Q: The target is palmitoyl-protein thioesterase ABHD10, mitochondrial, from Hyphomicrobiales: MDDTAPTFMEAEGDRIAVRHRAGGAPGIVWLGGYRSDMKGTKAEALDQWAEAGGRAYTRHDYSGHGESGGEFRDGTISRWLGQSLVVLRRFTEGPQILVGSSMGAWIALRMIQELQKAGEGSRIGGLLLLAPAPDFTSDLMEPQLTDALRQDLATRGYIEEHSEYSPEPNIYTRALFEDGARNRVLLGLIDTHCPVHILQGMADPDVPYTHALKLVEHLPADDVTLSLIRDGDHRLSRPQDLAMMIGALEGLVERTR

The starting nanobody, numbered sequentially along its chain, is: QWQLVESGGGLVQAGGSLRLSCTASGFTGRVYSMGWYRQTAGNEREWVAFITDDRISIYADSVKGRFTISRDNAKNTVYLQMNSLKPEDTAVYYCAAMVKRLFGSEEYWGQGTPVTVSS

Computed backbone of the complex, before any changes:
């Protein structure tokens, strides 16, 4: 795989790395997960598929991720959302299918809401959501906080999580949690006005598959398909998982015309 | 320091049985799931069987009906009962544990225990 250089742009005060492949409509926009980058297995598989099919494909790294500038600990859902909207507006035309993984699914849902408010809802023609983690700060992280960690968050402004994987601890800031609460989408109905396909592993340790079921309950009359992969994990990156992802995406392309 | 200690491997005749065990200790965090991969020379590690701490078990198709995974949460120990063994089950079996983080999880692997099934 050639490691072509990205294009850099300024968005929300950060230098953002973008990779754009020109091609046919509808275009595809990759939205990565928390602590991920745009050169992961799934993002690269989509690039290969897009190249082979002549499909427009756009991806970026959020601030503090991958090749982008900024500090990871300064990130919030709102900041990453704003960057994603700038990327969509500057690098894409016409309807796009958003492919959101984990946090990227949350960002995709928020993007639809903001574009609809701006009268630009037609810019999104479909959603492919992989192991979606909408509201993960409030719904998945906060319930795990001990009283001691809540106190650290309140008084120091961040908590540290030590891990045997790295000498550097994981940092979670008060700003991330507070901003996440302001970006919740699972408080009411989410009207996407486009087809939605969700892929979810049942063996996912990070996002319980019941969270995907909850998301479906908030997508009432939309064209929604949920695929549960019995032995699928959070990454959904086995060859058979990638084949399912591509098949779902091809189905959305057919429906987005 | 964290450890995954495997035991129970060895040599067995086709049609026989072995029971592997693996004990997890020293992790900071919830050991959400435990199980096994296996690997033959020159190949990638193959997923075999996993069980969560609320005892949801999942098996690869190649071992369903022959292997049974179980877990003792008090000891953080997982057991793999391997029955009706075939020569193609010959591999190094690696214990693996998924440790839950605030968001995300991390996978850790043991040193491996060899299993040889003779014809």
């Amino acid at each position: 795989m050639d490691d072509t250089a990205p294009t850099f742009m300024e968005a929300e005060g950060d230098r953002i790395a973008v990779r754009h492949r020109a091609g046919g409509a509808p275009g595809i926009v990759w939205l990565g997960g928390y602590r991920s980058d745009m050169k992961g297995t799934k993002a690269e598989a989509l690039d290969q598929w897009a190249e082979a099919g002549g499909r427009a494909y756009t991806r970026h790294d959020y601030s503090g991720h991958g090749e982008s500038g900024g500090e990871f600990r300064d990130g919030t859902i709102s900041r990453w959302l704003g960057q994603s909207l700038v990327v969509l507006r500057r690098f894409t035309e016409g309807p796009q299918i958003l492919v959101g993984s984990s946090m990227g699914a949350w960002i995709a849902l928020r993007m639809i809401q903001e574009l609809q408010k701006a009268g630009e809802g037609s810019r999104i023609g479909g959603l492919l959501l992989l192991a979606p983690a909408p509201d993960f700060t409030s719904d998945l992280m906060e319930p795990q906080l001990t009283d001691a960690l809540r106190q650290d968050l309140a008084t120091r402004g961040y908590i540290e999580e030590h891990s045997e994987y790295s000498p550097e601890p994981n940092i979670y800031t008060r700003a991330l949690f507070e901003d996440g609460a302001r970006n919740r989408v699972l408080l009411g109905l989410i009207d996407t006005h486009c087809p939605v396909h969700i892929l979810q592993g049942m063996a996912d340790p990070d996002v319980p598959y019941t969270h995907a079921l909850k998301l479906v309950e908030h997508l009432p009359a939309d064209d929604v398909t949920l695929s549960l992969i019995r032995d699928g994990d959070h990454r959904l990156s086995r060859p058979q998982d990638l084949a399912m992802m591509i098949g779902a995406l091809e189905g959305l392309v057919e429906r987005t015309r | 320091q964290w450890q995954l200690v495997e035991s129970g491997g060895g040599l067995v005749q086709a049609g026989g049985s072995l029971r592997l065990s693996c004990t997890a200790s020293g992790f900071t965090g919830r050991v959400y799931s435990m199980g096994w991969y296996r690997q033959t020379a020159g190949n990638e590690r193959e997923w075999v069987a996993f069980i969560t701490d609320d005892r949801i078990s999942i098996y690869a198709d190649s071992v369903k009906g022959r292997f049974t995974i179980s877990r003792d949460n008090a000891k953080n120990t997982v057991y793999l009962q391997m029955n009706s063994l075939k020569p193609e089950d010959t591999a190094v079996y690696y214990c693996a544990a998924m440790v839950k983080r605030l968001f995300g999880s991390e996978e850790y692997w043991g040193q491996g225990t060899p299993v040889t099934v003779s014809s």

A: All structures and binding outcomes here are computer predictions rather than measurements.

Q: Relative to the starting parent, is Y32W+K100Y a tighter or a looser binder?

A: Looser, by prediction. The binder's Y32 in CDR1 and K100 in CDR3 both rest against target P205, and the variant has no reliable placement on the target. Bulkier rings may crowd that proline, though neither mutation can be blamed alone.

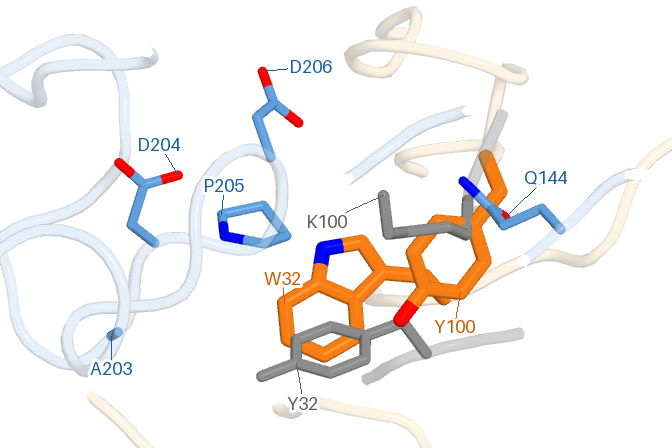
Y32W+K100Y near target D204, P205 and D206, with old side chains gray, new ones orange and target residues blue. The close-ups each come from a single predicted structure, whose polar contacts are dashed; the text counts only contacts that most of the models share.

Q: How does S105R affect affinity?

A: Predicted affinity decreases. The binder's S105, in CDR3, lies against target P205 and hydrogen-bonds to D206 through both backbone and side chain. An arginine might seem to suit an aspartate, but the variant's pose is uncertain. This spot probably favors a small hydroxyl over a long, charged chain.

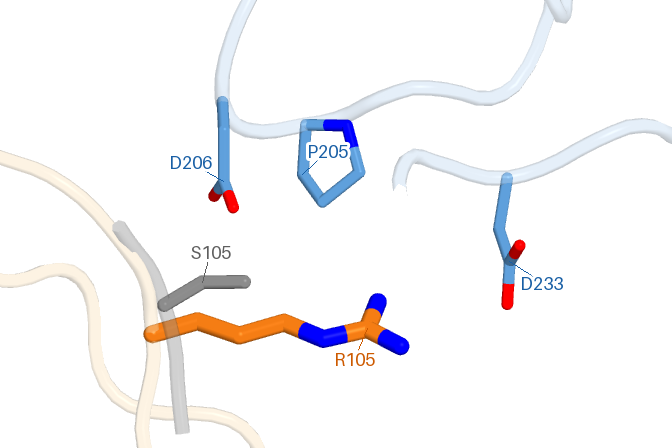
S105R beside target P205, D206 and D233.

Q: Is the binder improved by R101Y+S105V?

A: It appears not; predicted binding worsens. The parent's R101, in CDR3, touches target E161 and S163 and forms a salt bridge with E164. Tyrosine removes that charge, while valine removes the hydroxyl that bonds to target D206. Either could matter, and there is no dependable structure to show the new contacts.

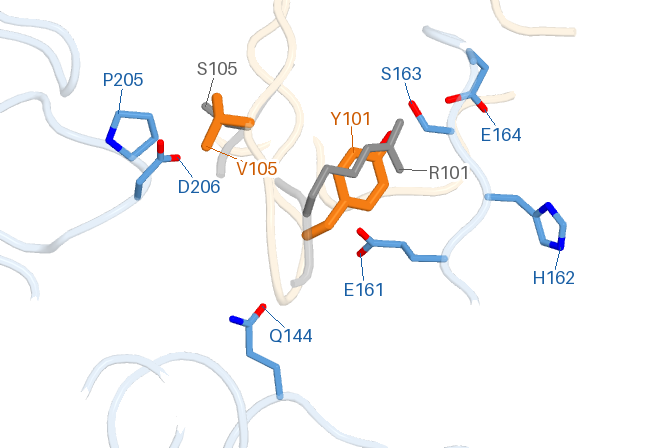
R101Y+S105V laid onto the parent's pose, near target E161, E164, P205 and D206.

Q: What does S105K do to the interaction?

A: It is predicted to loosen it. Where the lysine would settle is unclear, but like arginine it is much longer than serine. The result again suggests that a close fit against target P205 and D206 matters more than opposite charge.

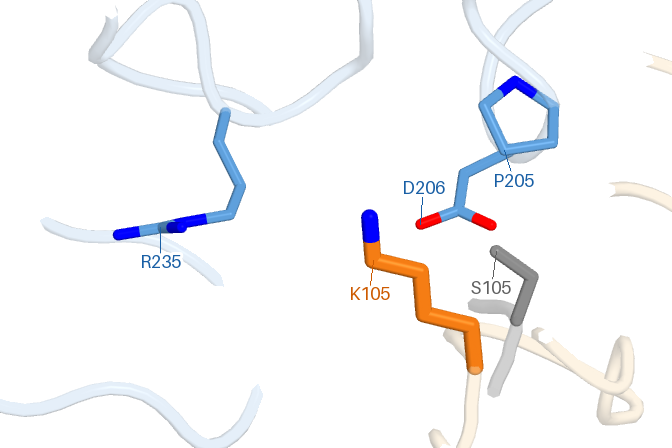
S105K with target P205, D206 and R235.

Q: What's R101P likely to do to binding?

A: Likely diminish it, according to the prediction, so the starting design remains the parent. Proline cannot make arginine's salt bridge to target E164, and it restricts the backbone. It may distort CDR3, although no trustworthy pose is available to confirm this.

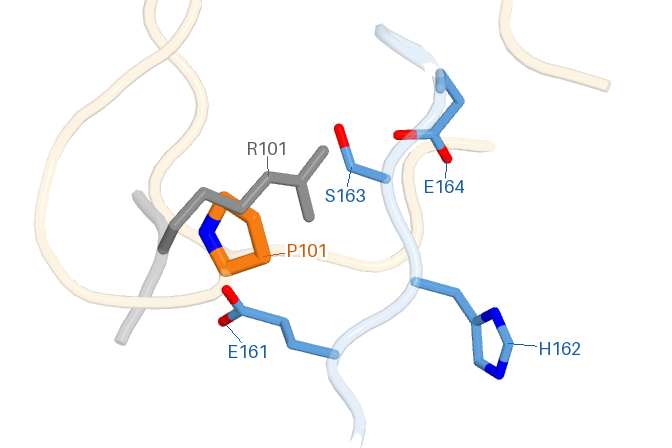
R101P laid onto the parent's pose, beside target E161 through E164.

Q: Explain what Y32F+E107K does to binding.

A: It greatly enhances predicted binding, and this variant becomes the parent. Where Y32 touched only target P205, F32 lies along A203, D204 and P205. In CDR3, E107 had a backbone hydrogen bond to target Y165, which K107 only grazes. CDR2 also engages further, with T52 meeting target A203 and I56 meeting M202 and R230. Meanwhile, binder T28 and R101 lose their bonds to target E164, and L102 loses touch with target M141.

Dropping the hydroxyl may let the ring sit closer, and lysine may suit a target surface rich in acidic residues. This trial does not separate the two.

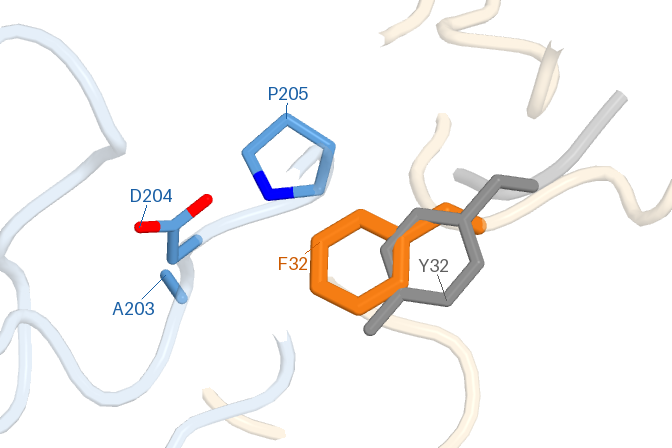
Y32F against target A203, D204 and P205.

Q: Compared with this parent, does E106Y bind more tightly or more loosely?

A: Far more loosely, in the prediction. The binder's E106, in CDR3, hydrogen-bonds to target S163 and nestles against S163 and Y165. Tyrosine keeps that packing but bonds to target E161 and N170 instead. Binder K100 trades its hydrogen bonds to the target backbone at P205 and D206 for a salt bridge with D206, and framework W2 leaves target E164. The larger ring may shift the loop enough to outweigh its new contacts.

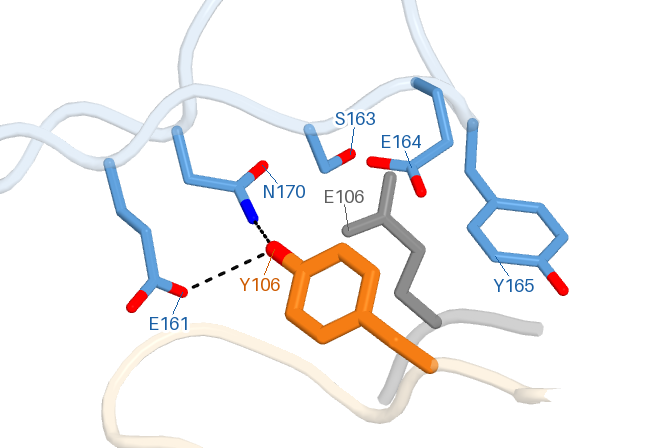
E106Y among target E161, S163, Y165 and N170.

Q: Evaluate the effect of F32Y+R101G on affinity.

A: Computed affinity decreases. With tyrosine restored, binder position 32 keeps target D204 and P205 but loses A203. In this parent, R101 forms a salt bridge with target E161 and hydrogen-bonds to the backbone of E161 and H162, whereas glycine merely brushes Q144 and E161. A poorer ring fit, a floppier CDR3 or both could be responsible.

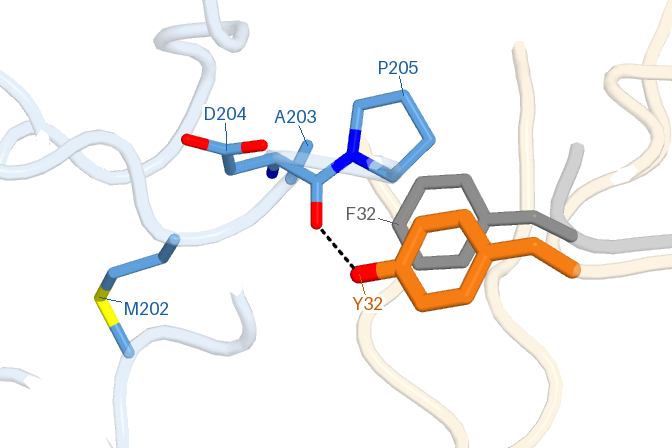
F32Y beside target M202 through P205.

Q: Does R101L improve the binder?

A: It appears so; predicted binding strengthens, and R101L is carried forward. Leucine gives up arginine's salt bridge and hydrogen bonds and simply leans on target E161. Around it, binder M98 reaches target P205, F103 reaches V207, and E106 bonds to the backbone of E164, although Y108 loses Y165. So position 101 does not seem to need a charge. A medium-sized nonpolar side chain may help the loop settle without proline's constraint or glycine's flexibility.

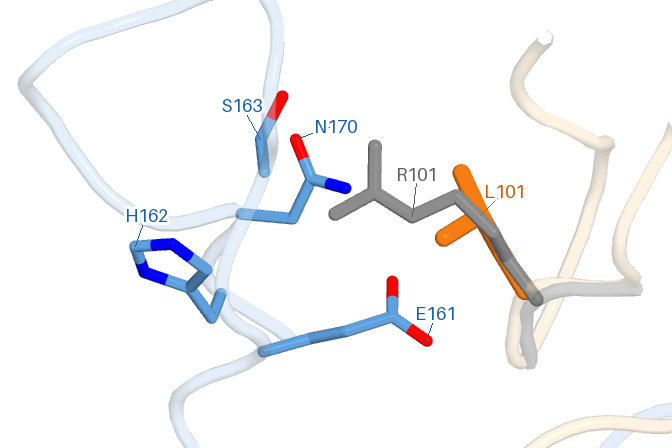
R101L near target E161, H162, S163 and N170.

Q: Say what K100N+S105M does to the interaction.

A: It loosens the modelled interaction sharply. In the parent, K100 hydrogen-bonds to the target backbone at P205 and D206, and S105 holds the same pair. The variant cannot be placed with confidence. Asparagine may be too short to reach, and methionine is bulkier than serine and lacks its hydroxyl, but their separate effects are unknown.

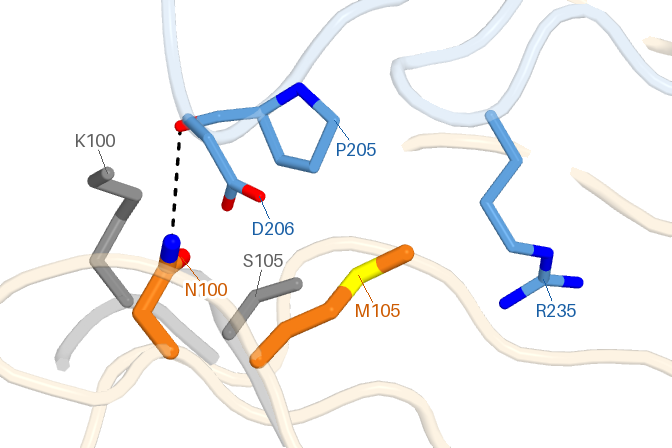
K100N+S105M with target P205, D206 and R235.

Q: What's the likely effect of R55S+I56E?

A: It is expected to diminish binding. In CDR2, R55 only skims target R230, while I56 rests on M202 and R230. Neither replacement keeps a lasting contact, and binder F32 and T52 lose target A203, despite some gains elsewhere. Glutamate plausibly makes a poor substitute for isoleucine's nonpolar surface, even with an arginine nearby, though R55S may contribute.

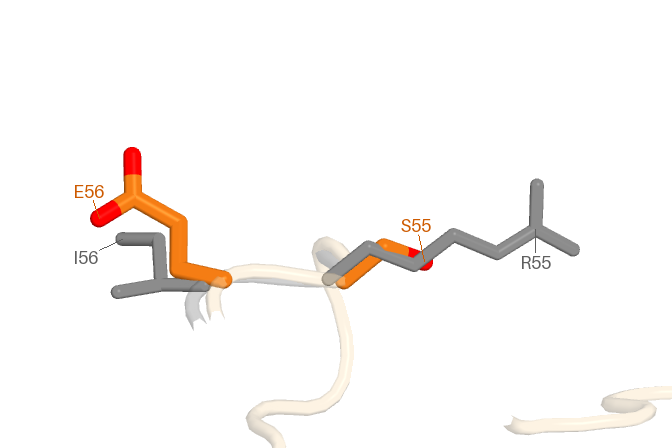
R55S+I56E with the parent laid onto the variant's pose and no target residue near enough to be drawn.

Q: And what does I56E+E106Y do to binding?

A: It severely impairs predicted binding, leaving no convincing pose. The variant replaces both the isoleucine lying on target M202 and R230 and the glutamate bonded to target S163 and the E164 backbone. E106Y alone was already very costly in an earlier parent, so this trial says little about I56E itself.

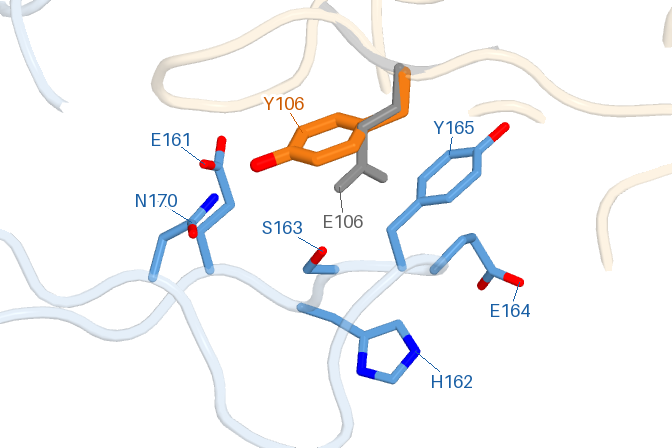
E106Y laid onto the parent's pose, near target S163, E164 and Y165.

Q: Is the I58S variant a tighter or a looser binder than the parent?

A: Tighter, as modelled, and it becomes the parent. The binder's I58, in CDR2, presses a nonpolar side chain against target D231. Serine keeps the contact and adds a hydrogen bond, and binder F50 now reaches D231 too. A small hydroxyl is probably a better partner for that carboxylate.

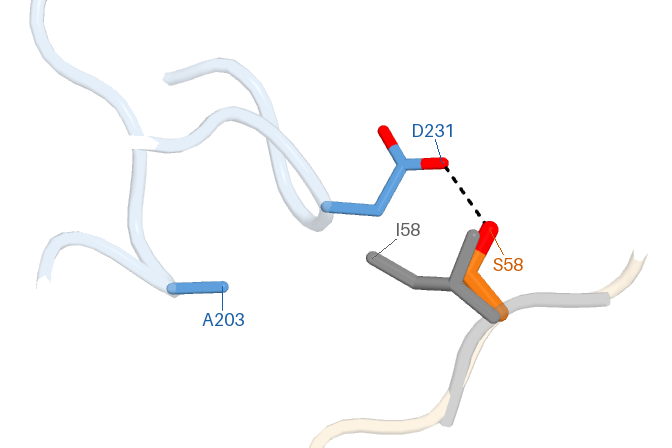
I58S beside target A203 and D231.

Q: What effect does S58R+F103M have on affinity?

A: Predicted affinity falls steeply, so the parent stays. R58 loses serine's hydrogen bond to target D231 and brings a positive charge near target R230, which also loses its contacts with binder I56 and S57. In CDR3, F103 occupies a hydrophobic pocket formed by target Y34, A133, F136, M141 and V207, and methionine no longer reaches A133 or V207. Charge repulsion and an underfilled pocket are both plausible causes.

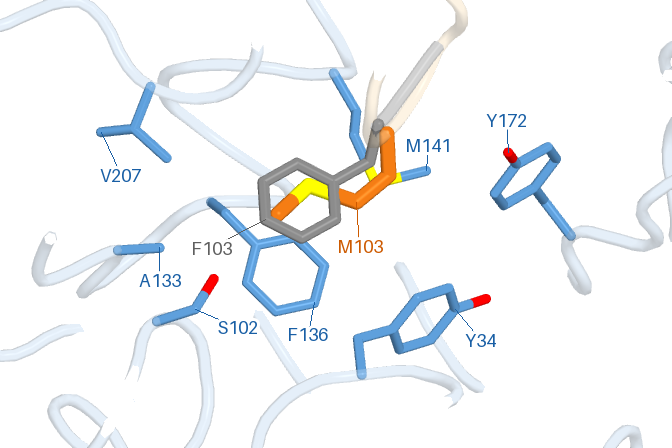
F103M among target Y34, A133, F136, M141 and V207.

Q: Which design is best overall?

A: The one carrying Y32F+I58S+R101L+E107K, which is predicted to bind far better than the start and has a confidently modelled interface. Its sequence is: QWQLVESGGGLVQAGGSLRLSCTASGFTGRVFSMGWYRQTAGNEREWVAFITDDRISSYADSVKGRFTISRDNAKNTVYLQMNSLKPEDTAVYYCAAMVKLLFGSEKYWGQGTPVTVSS

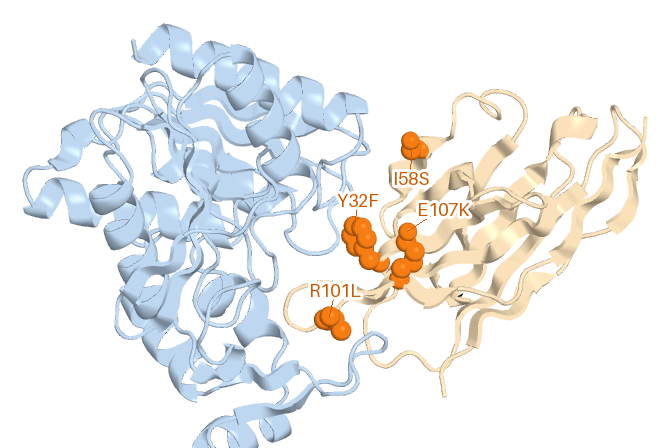
The whole final complex, with the target pale blue, the binder pale orange and the side chains of Y32F+I58S+R101L+E107K as orange spheres.

Q: What does this target want from a binder?

A: The predictions favor an interface carried mainly by CDR3. An aromatic F103 fills the target's hydrophobic pocket, L102 lies against target Q144, L145, E161 and Y172, and leucine does better than arginine at 101. Polar contacts surround this core: binder K100 bonds to the backbone of target P205, the small S105 to D206, and E106 to S163 and the E164 backbone.

Outside CDR3, they favor a nonpolar I56 against target M202 and R230, and a small hydrogen-bond donor at 58 facing target D231. F32, along target A203 to P205, is favored together with K107 in CDR3, though neither is tested alone.

They argue against long basic side chains at binder position 105, proline at 101 and tyrosine at 106. Less certainly, since these appear only in pairs, they also disfavor tryptophan at 32, glutamate at 56, arginine at 58, glycine at 101, methionine at 103 and replacing K100. Close fit and well-placed hydrogen bonds appear to count for more here than simply pairing opposite charges.